Substitutions in a minibinder against a SpoU-type methyltransferase

The target was a tRNA/rRNA methyltransferase SpoU type domain-containing protein from Alphaproteobacteria.

Target sequence: MKNLKQTFQKYNIPQNAIGIYGQHPCKSALLNTNRNFFLLCTTKHKIDYWKQFLSLQNINLKIALFEPSELDIITSSNNHQNIVLYVSKIYRKSLIEYLRNINQPNQKIVILDQLTDPQNVGSIIRSAFAFNFDAVCLLRNNSPTETPALIKASAGEIENINIIELGNLVQEIKLLKKK

Starting minibinder: RRRRRRRRFTIIVVDITPNGDVYYRVFTFDPDTGEVTVKGTSDGDVAPPDFAFVRALLRDLRAR

Backbone model:
């Protein structure tokens, strides 16, 4: 039975990579060009589907075959839908970087402070995308790290919205007010 | 009933208009009681379109 350590060694996956699971989160991540893709793990009955999806997206990515029970162990979940995707974490822009690169003056931004539960942060990200927000801001010191649980709670929408990392809330709000 | 009291958290909704004006609302949520406090708009705005977003979000958080 394959395990996580053996898989990381065999495919030279960086230790800081994350394993996204679930069909919709993985499809969303594969469309995000700001991630590096390391390995797609799937089962015998799903491999042809994922080969076709990667081909249509012009993505060159190795596929590894796993048994469903091996995916249960790797994800600690029975809810992986026979897919695990190993990718880099999303780069979190600074507010200054974000504002310099916008091509429109109107912005809808939500800022989260003191929110540490990854389920709640993921849910907010999902809702922010659904309500056409341009960005979600997270504070460096009191927000969760990017984990598979956070990504799944966002229903893949973390891939489709700008994530901004703020240092000091008061100073960053002053920056917004000053233009 | 011995659970550690969770911190209140804050959601700030910021709307930057095409003219560059900045409007914001500050929502403070108590995860233990489900209570919401609304503070700090830049002017006496009517309910912004994003109030539905905060309402939907708070409904999800309270159900957890």
């Amino acid at each position: 039975m394959k395990n996580l350590k053996q898989t990381f060694q065999k495919y030279n996956i960086p230790q800081n990579a994350i394993g996204i699971y679930g069909q919709h989160p993985c499809k969303s991540a594969l469309l995000n060009t700001n991630r590096n893709f390391f390995l797609l793990c799937t089962t015998k009955h799903k491999i042809d589907y994922w080969k076709q999806f990667l081909s249509l997206q012009n993505i060159n990515l190795k596929i590894a075959l796993f048994e469903p029970s091996e995916l249960d162990i790797i994800t600690s979940s029975n809810n992986h839908q026979n897919i695990v995707l190993y990718v880099s974490k999303i780069y979190r822009k600074s507010l200054i970087e974000y504002l310099r690169n916008i091509n429109q003056p109107n912005q809808k931004i939500v800022i989260l402070d003191q929110l540490t539960d990854p389920q709640n942060v993921g849910s907010i990200i999902r809702s922010a995308f659904a309500f056409n927000f341009d960005a979600v801001c997270l504070l460096r010191n009191n927000s969760p790290t990017e984990t598979p649980a956070l990504i799944k709670a966002s229903a893949g929408e973390i891939e489709n919205i700008n994530i901004i990392e703020l240092g000091n809330l008061v100073q960053e709000i002053k920056l917004l007010k000053k233009k | 009933r011995r659970r550690r009291r969770r911190r209140r958290f804050t959601i700030i909704v910021v709307d930057i208009t095409p003219n560059g004006d900045v409007y914001y609302r500050v929502f403070t949520f108590d995860p233990d009681t489900g209570e919401v406090t609304v503070k700090g708009t830049s002017d006496g705005d009517v309910a912004p379109p994003d109030f539905a977003f905060v309402r939907a979000l708070l409904r999800d958080l309270r159900a957890r």

All structures and effects on binding were predicted by computer, and none was measured.

1. The first variant carried I16→H. In the binder's first strand, I16 lay against target Q107 and shared a backbone hydrogen bond with it. The calculation strongly disfavored the substitution. No reliable pose emerged, so it was only an inference that a polar ring suited this site poorly.

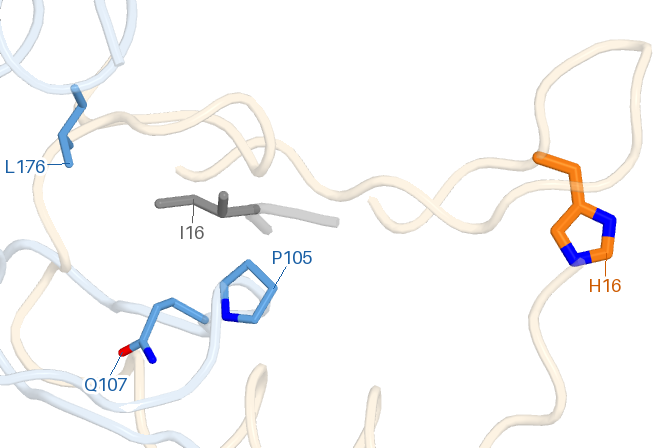
I16→H overlaid on the earlier design's pose, with the old side chain in gray, the new one in orange, and target P105, Q107 and L176 in blue. The close-ups each come from a single predicted structure, whose polar contacts are dashed; some don't hold up in repeat predictions, and the text doesn't count them.

2. Next came I16→Q/F53→I, which changed both the neighbor of target Q107 and a helix residue that touched target V110, S127, A128, F131 and F133. The pair was predicted to impair binding. The complex could not be modelled with confidence, and the effects of the two substitutions could not be separated.

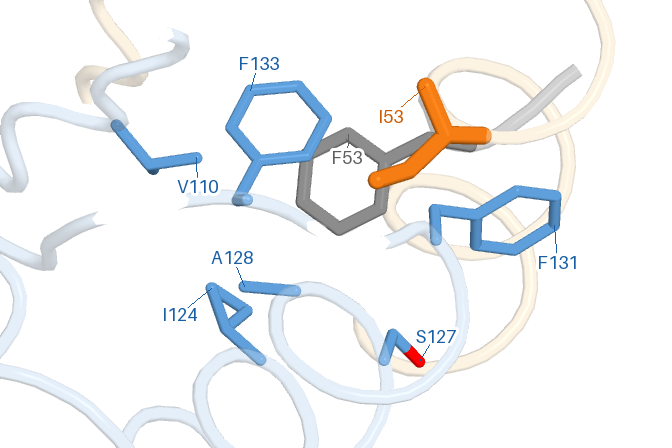
F53→I with target V110, I124, S127, A128, F131 and F133.

3. V22→S altered the binder's second strand, where valine rested on target L176. This variant was disfavored by the calculation. Its placement was uncertain, but a small, polar serine would plausibly cover a leucine less well than valine did.

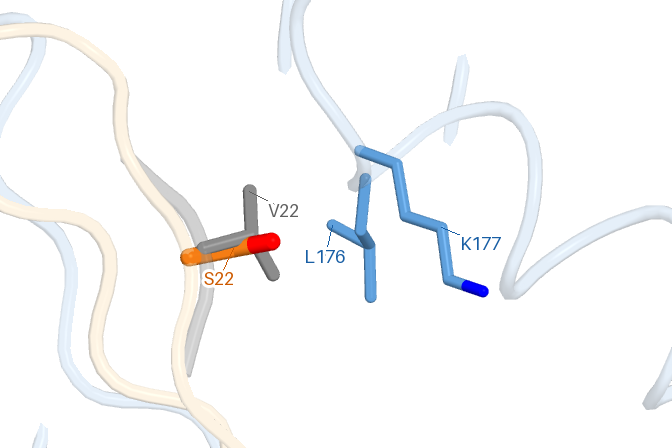
V22→S with target L176 and K177.

4. V22→K replaced the same valine beside target L176. Binding was predicted to be impaired. The lysine still touched L176 and added a hydrogen bond to the backbone of target K179, while binder Y24 lost its hydrogen bond to target K177. Together with the serine result, this suggested that position 22 preferred a nonpolar side chain.

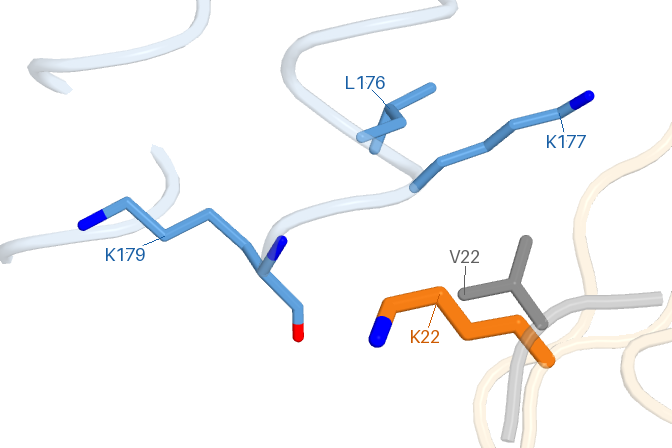
V22→K with target L176, K177 and K179.

5. D50→E lengthened an acidic helix residue that formed a salt bridge with target K108. The calculation disfavored it. Glutamate kept the charge but found no lasting partner on the target, so the bridge probably depended on the shorter reach of aspartate.

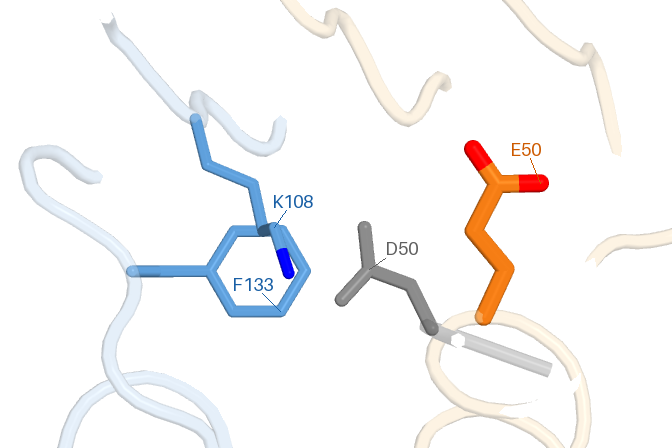
D50→E with target K108 and F133.

6. I16→V removed one carbon from the side chain lying against target Q107. This was predicted to impair binding, and no dependable pose was obtained. Valine keeps the branching that suits a strand, so the site seemed to need isoleucine's size as well as its nonpolar character.

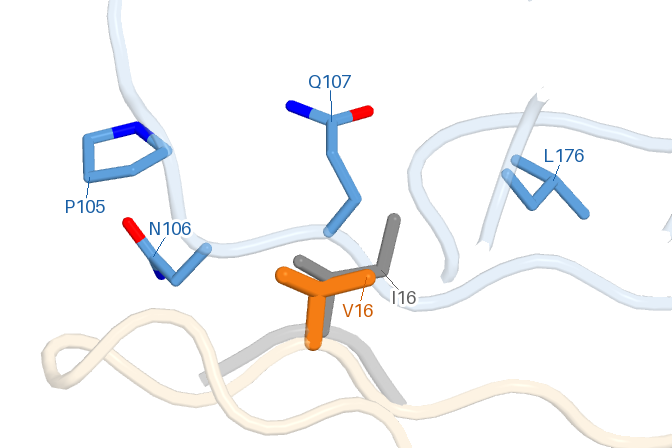
I16→V with target P105, N106, Q107 and L176.

7. I12→Y changed a first-strand residue that paired with the backbone of target I111 and nestled against I111 and L169. The variant was disfavored by the calculation, leaving the starting design as the current lead. Tyrosine kept those contacts and reached target I173, and binder V22 now touched target K177. However, binder V14 lost target L176, and binder Y24 lost its hydrogen bond to K177. The larger ring may have displaced its neighbors.

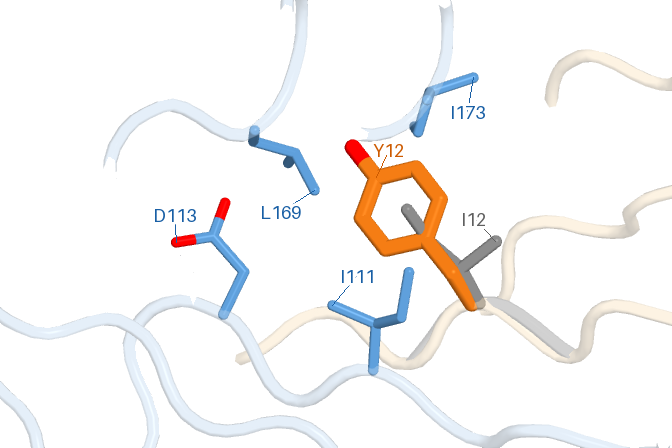
I12→Y with target I111, D113, L169 and I173.

8. A56→S added a hydroxyl to a helix alanine that only grazed target F131. Predicted binding was essentially unchanged, and the substitution was not kept. Serine made the same marginal contact, apparently being too short to do more.

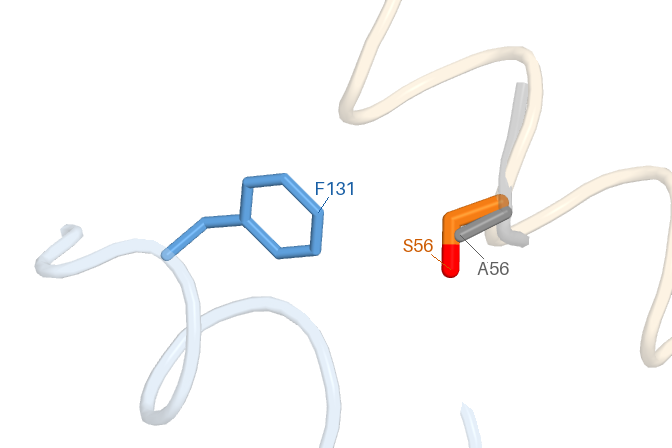
A56→S with target F131.

9. A56→H put a ring at that same position on the fringe of target F131. It was predicted to improve binding, and the variant became the current lead. Histidine lay against F131 and formed a hydrogen bond with target S127, while binder Y24 gained contact with target I173. The ring likely spanned a gap that alanine and serine had left open.

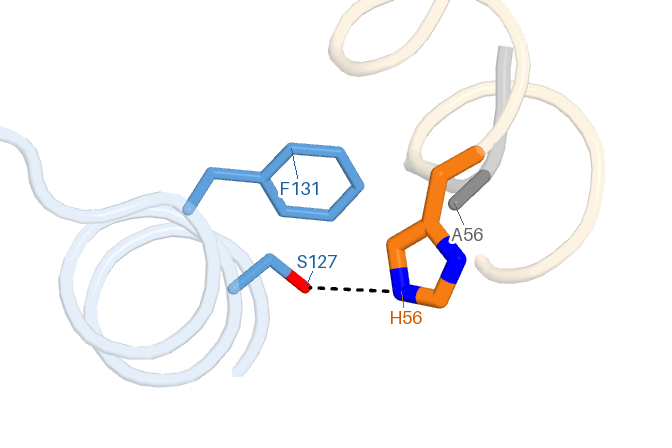
A56→H with target S127 and F131.

10. R1→Q/D15→V was made on the lead carrying H56. Binder R1 had no persistent contact, and D15, in the first strand, just brushed target Q107. The calculation strongly disfavored the pair. Q1 stayed free, and V15 only skimmed target Q107 and K108. Losing an acid near K108 may have mattered, but the contacts did not explain so large an effect.

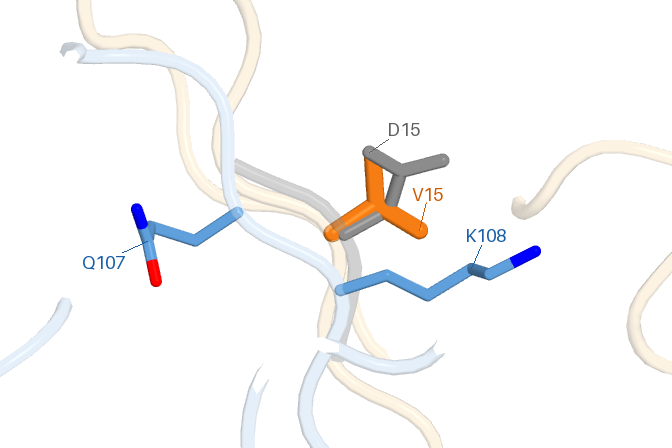
D15→V with target Q107 and K108.

11. F9→Y/V14→S changed two first-strand residues. F9 had leaned on target Q114 and L115, while V14 had paired with the backbone of target I109 and touched I109 and L176. The variant was predicted to impair binding severely, and its pose was unreliable. Both substitutions put a hydroxyl near nonpolar target side chains, and either could have been responsible.

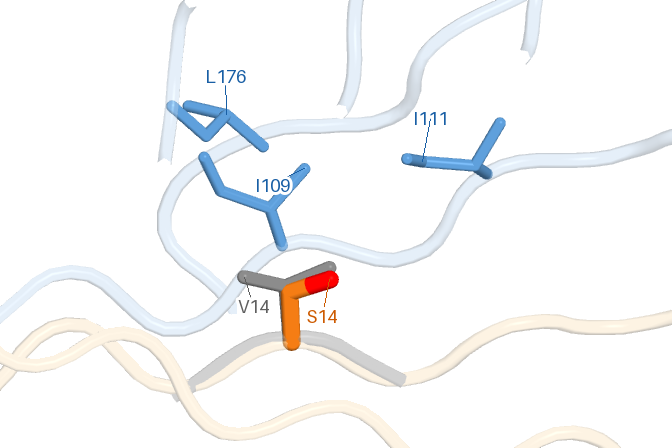
V14→S with target I109, I111 and L176.

12. I11→P/L57→F replaced a strand residue touching target L112 and a helix residue touching target I124. It was heavily disfavored by the calculation, which gave no trustworthy arrangement of the complex. Proline lacks a backbone amide hydrogen and fits strands poorly, so it may have distorted the pairing, although crowding by phenylalanine could not be excluded.

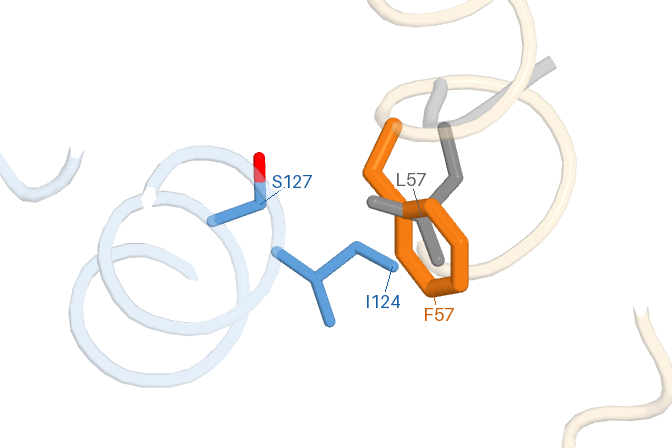
L57→F with target I124 and S127.

13. I12→F/F53→A enlarged the strand residue on target I111 and L169, and trimmed the helix residue among target V110, S127, A128, F131 and F133. Binding was predicted to be greatly impaired, and the new contacts could not be assigned reliably. A ring at 12 may have been too bulky, as suspected for tyrosine, and alanine at 53 may have left a hollow.

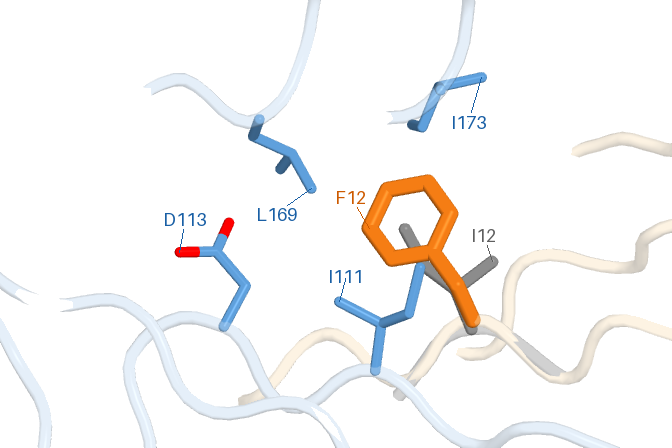
I12→F with target I111, D113, L169 and I173.

14. D32→S/P49→A involved a loop residue with no stable target contact and a helix proline at the edge of target K108. The calculation favored this variant, and both substitutions joined H56 in the current lead.

Neither new residue gained a contact itself. Elsewhere, binder D60 formed a salt bridge with target R126, and binder T10 and I11 settled against target D113 and V110, respectively. Binder F9, Y24 and F53 lost their respective contacts with target Q114, I173 and V110. Removing proline may have let the helix adjust, but neither substitution was tried alone.

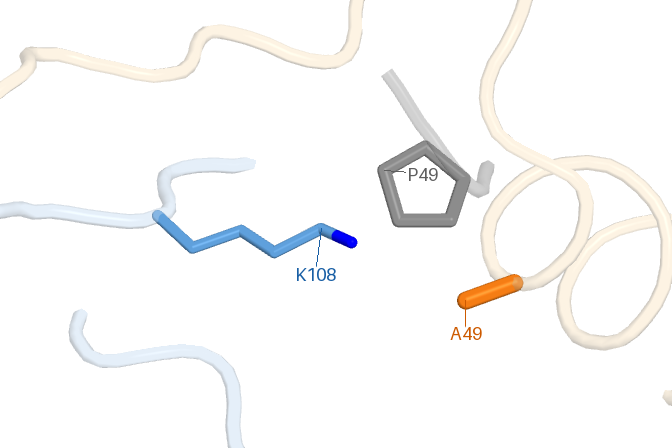
P49→A with target K108.

15. T10→Q/R64→T followed. Binder T10 had lain against target D113 and paired with its backbone, while the terminal R64 had a hydrogen bond to target S123 but sat near the similarly charged R126. The prediction stayed about level, so the current lead was retained. Q10 kept the backbone pairing and added a hydrogen bond to D113, whereas T64 shed both the hydrogen bond and the possible repulsion. Gains and losses may have cancelled.

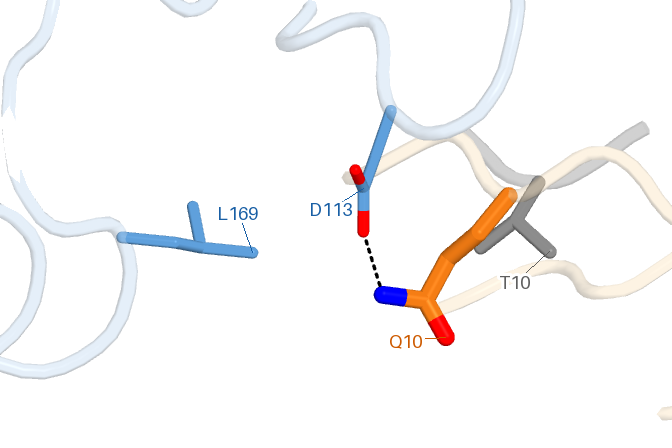
T10→Q with target D113 and L169.

16. R6→D/F53→I reversed the charge of a loop residue with no regular target partner, and replaced the helix ring that touched target S127, A128, F131 and F133. The pair was predicted to improve binding, and both substitutions were carried forward.

D6 formed a hydrogen bond with target N120, despite lying near the acidic D117, and I53 touched only F131 and F133. Binder F9 gained target Q114 and I124, and binder L57 gained target S127. The recently acquired packing of binder T10 and I11 disappeared, as did the salt bridge from binder D50 to target K108. A smaller residue at 53 may have allowed its neighbors to settle differently.

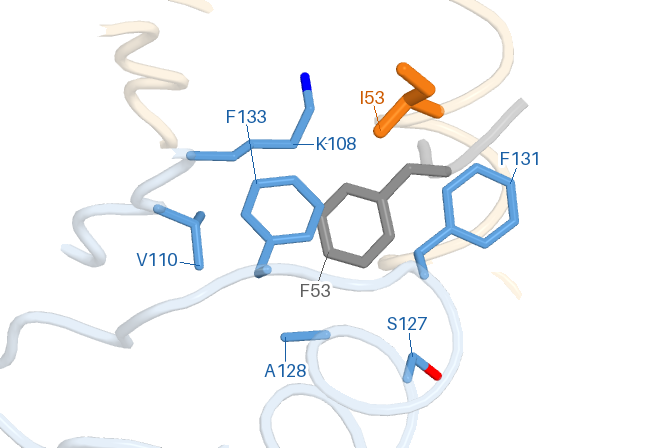
F53→I with target K108, V110, S127, A128, F131 and F133.

17. I53→F restored the ring where isoleucine touched target F131 and F133, leaving D6 in place. The calculation disfavored the reversal, and isoleucine stayed. Phenylalanine regained target S127 and A128, while binder D50 bridged to target K108, binder H56 hydrogen-bonded to S127, and binder L57 touched target I124. In exchange, binder F9 lost I124, L57 lost S127, and binder D15 lost a salt bridge with K108.

This comparison isolated a preference for isoleucine in this background, perhaps because the surrounding fit mattered more than the reach of one side chain. The setback in variant 2 may therefore have come from I16→Q or from the different background.

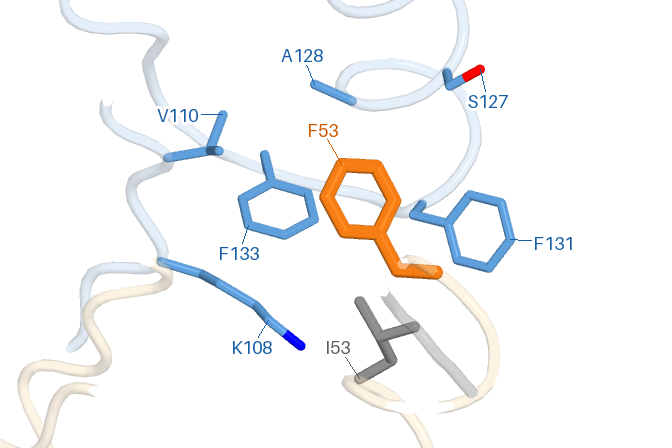
I53→F with target K108, V110, S127, A128, F131 and F133.

The best design overall was variant 16, carrying R6→D/D32→S/P49→A/F53→I/A56→H. The calculation strongly favored it over the start, and its interface was modelled with confidence.

Final sequence: RRRRRDRRFTIIVVDITPNGDVYYRVFTFDPSTGEVTVKGTSDGDVAPADFAIVRHLLRDLRAR

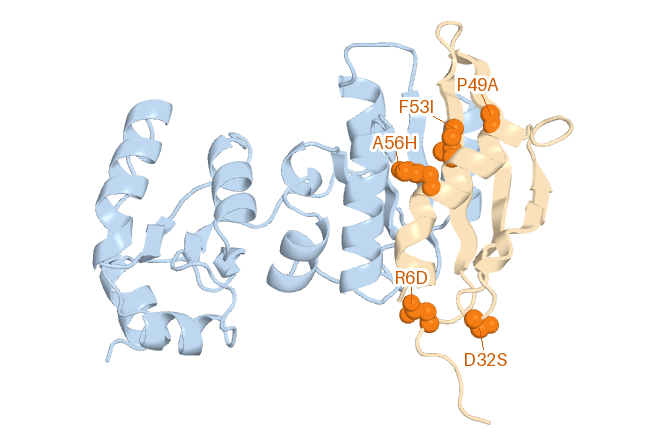
The whole final complex, with the target in pale blue, the binder in pale orange, and side chains that differ from the start as orange spheres.

Against this target, the predictions favored a binder strand whose positions 10, 12, 14 and 16 paired with the backbone of target D113, I111, I109 and Q107. Branched, nonpolar side chains suited that strand, particularly isoleucine at 12 and 16, with valine retained at 14. Binder F9, I11 and V13 covered target L115, L112 and F133, and valine at 22 was preferred beside target L176.

On the binder helix, the predictions favored a medium-sized aliphatic residue at 53 against target F131 and F133, and a histidine at 56 large enough to reach F131. Leucines at 57, 58 and 61 completed that face. In the best model, binder D15 and D60 paired with target K108 and R126, and binder D6 bonded to target N120, although their separate contributions were not established.

The predictions argued against polar residues at 16 or 22, a shorter side chain at 16, an aromatic ring at 12 and a longer acid at 50. Proline at 11, serine at 14, valine at 15 and alanine at 53 also looked worth avoiding, though each was seen only alongside another substitution.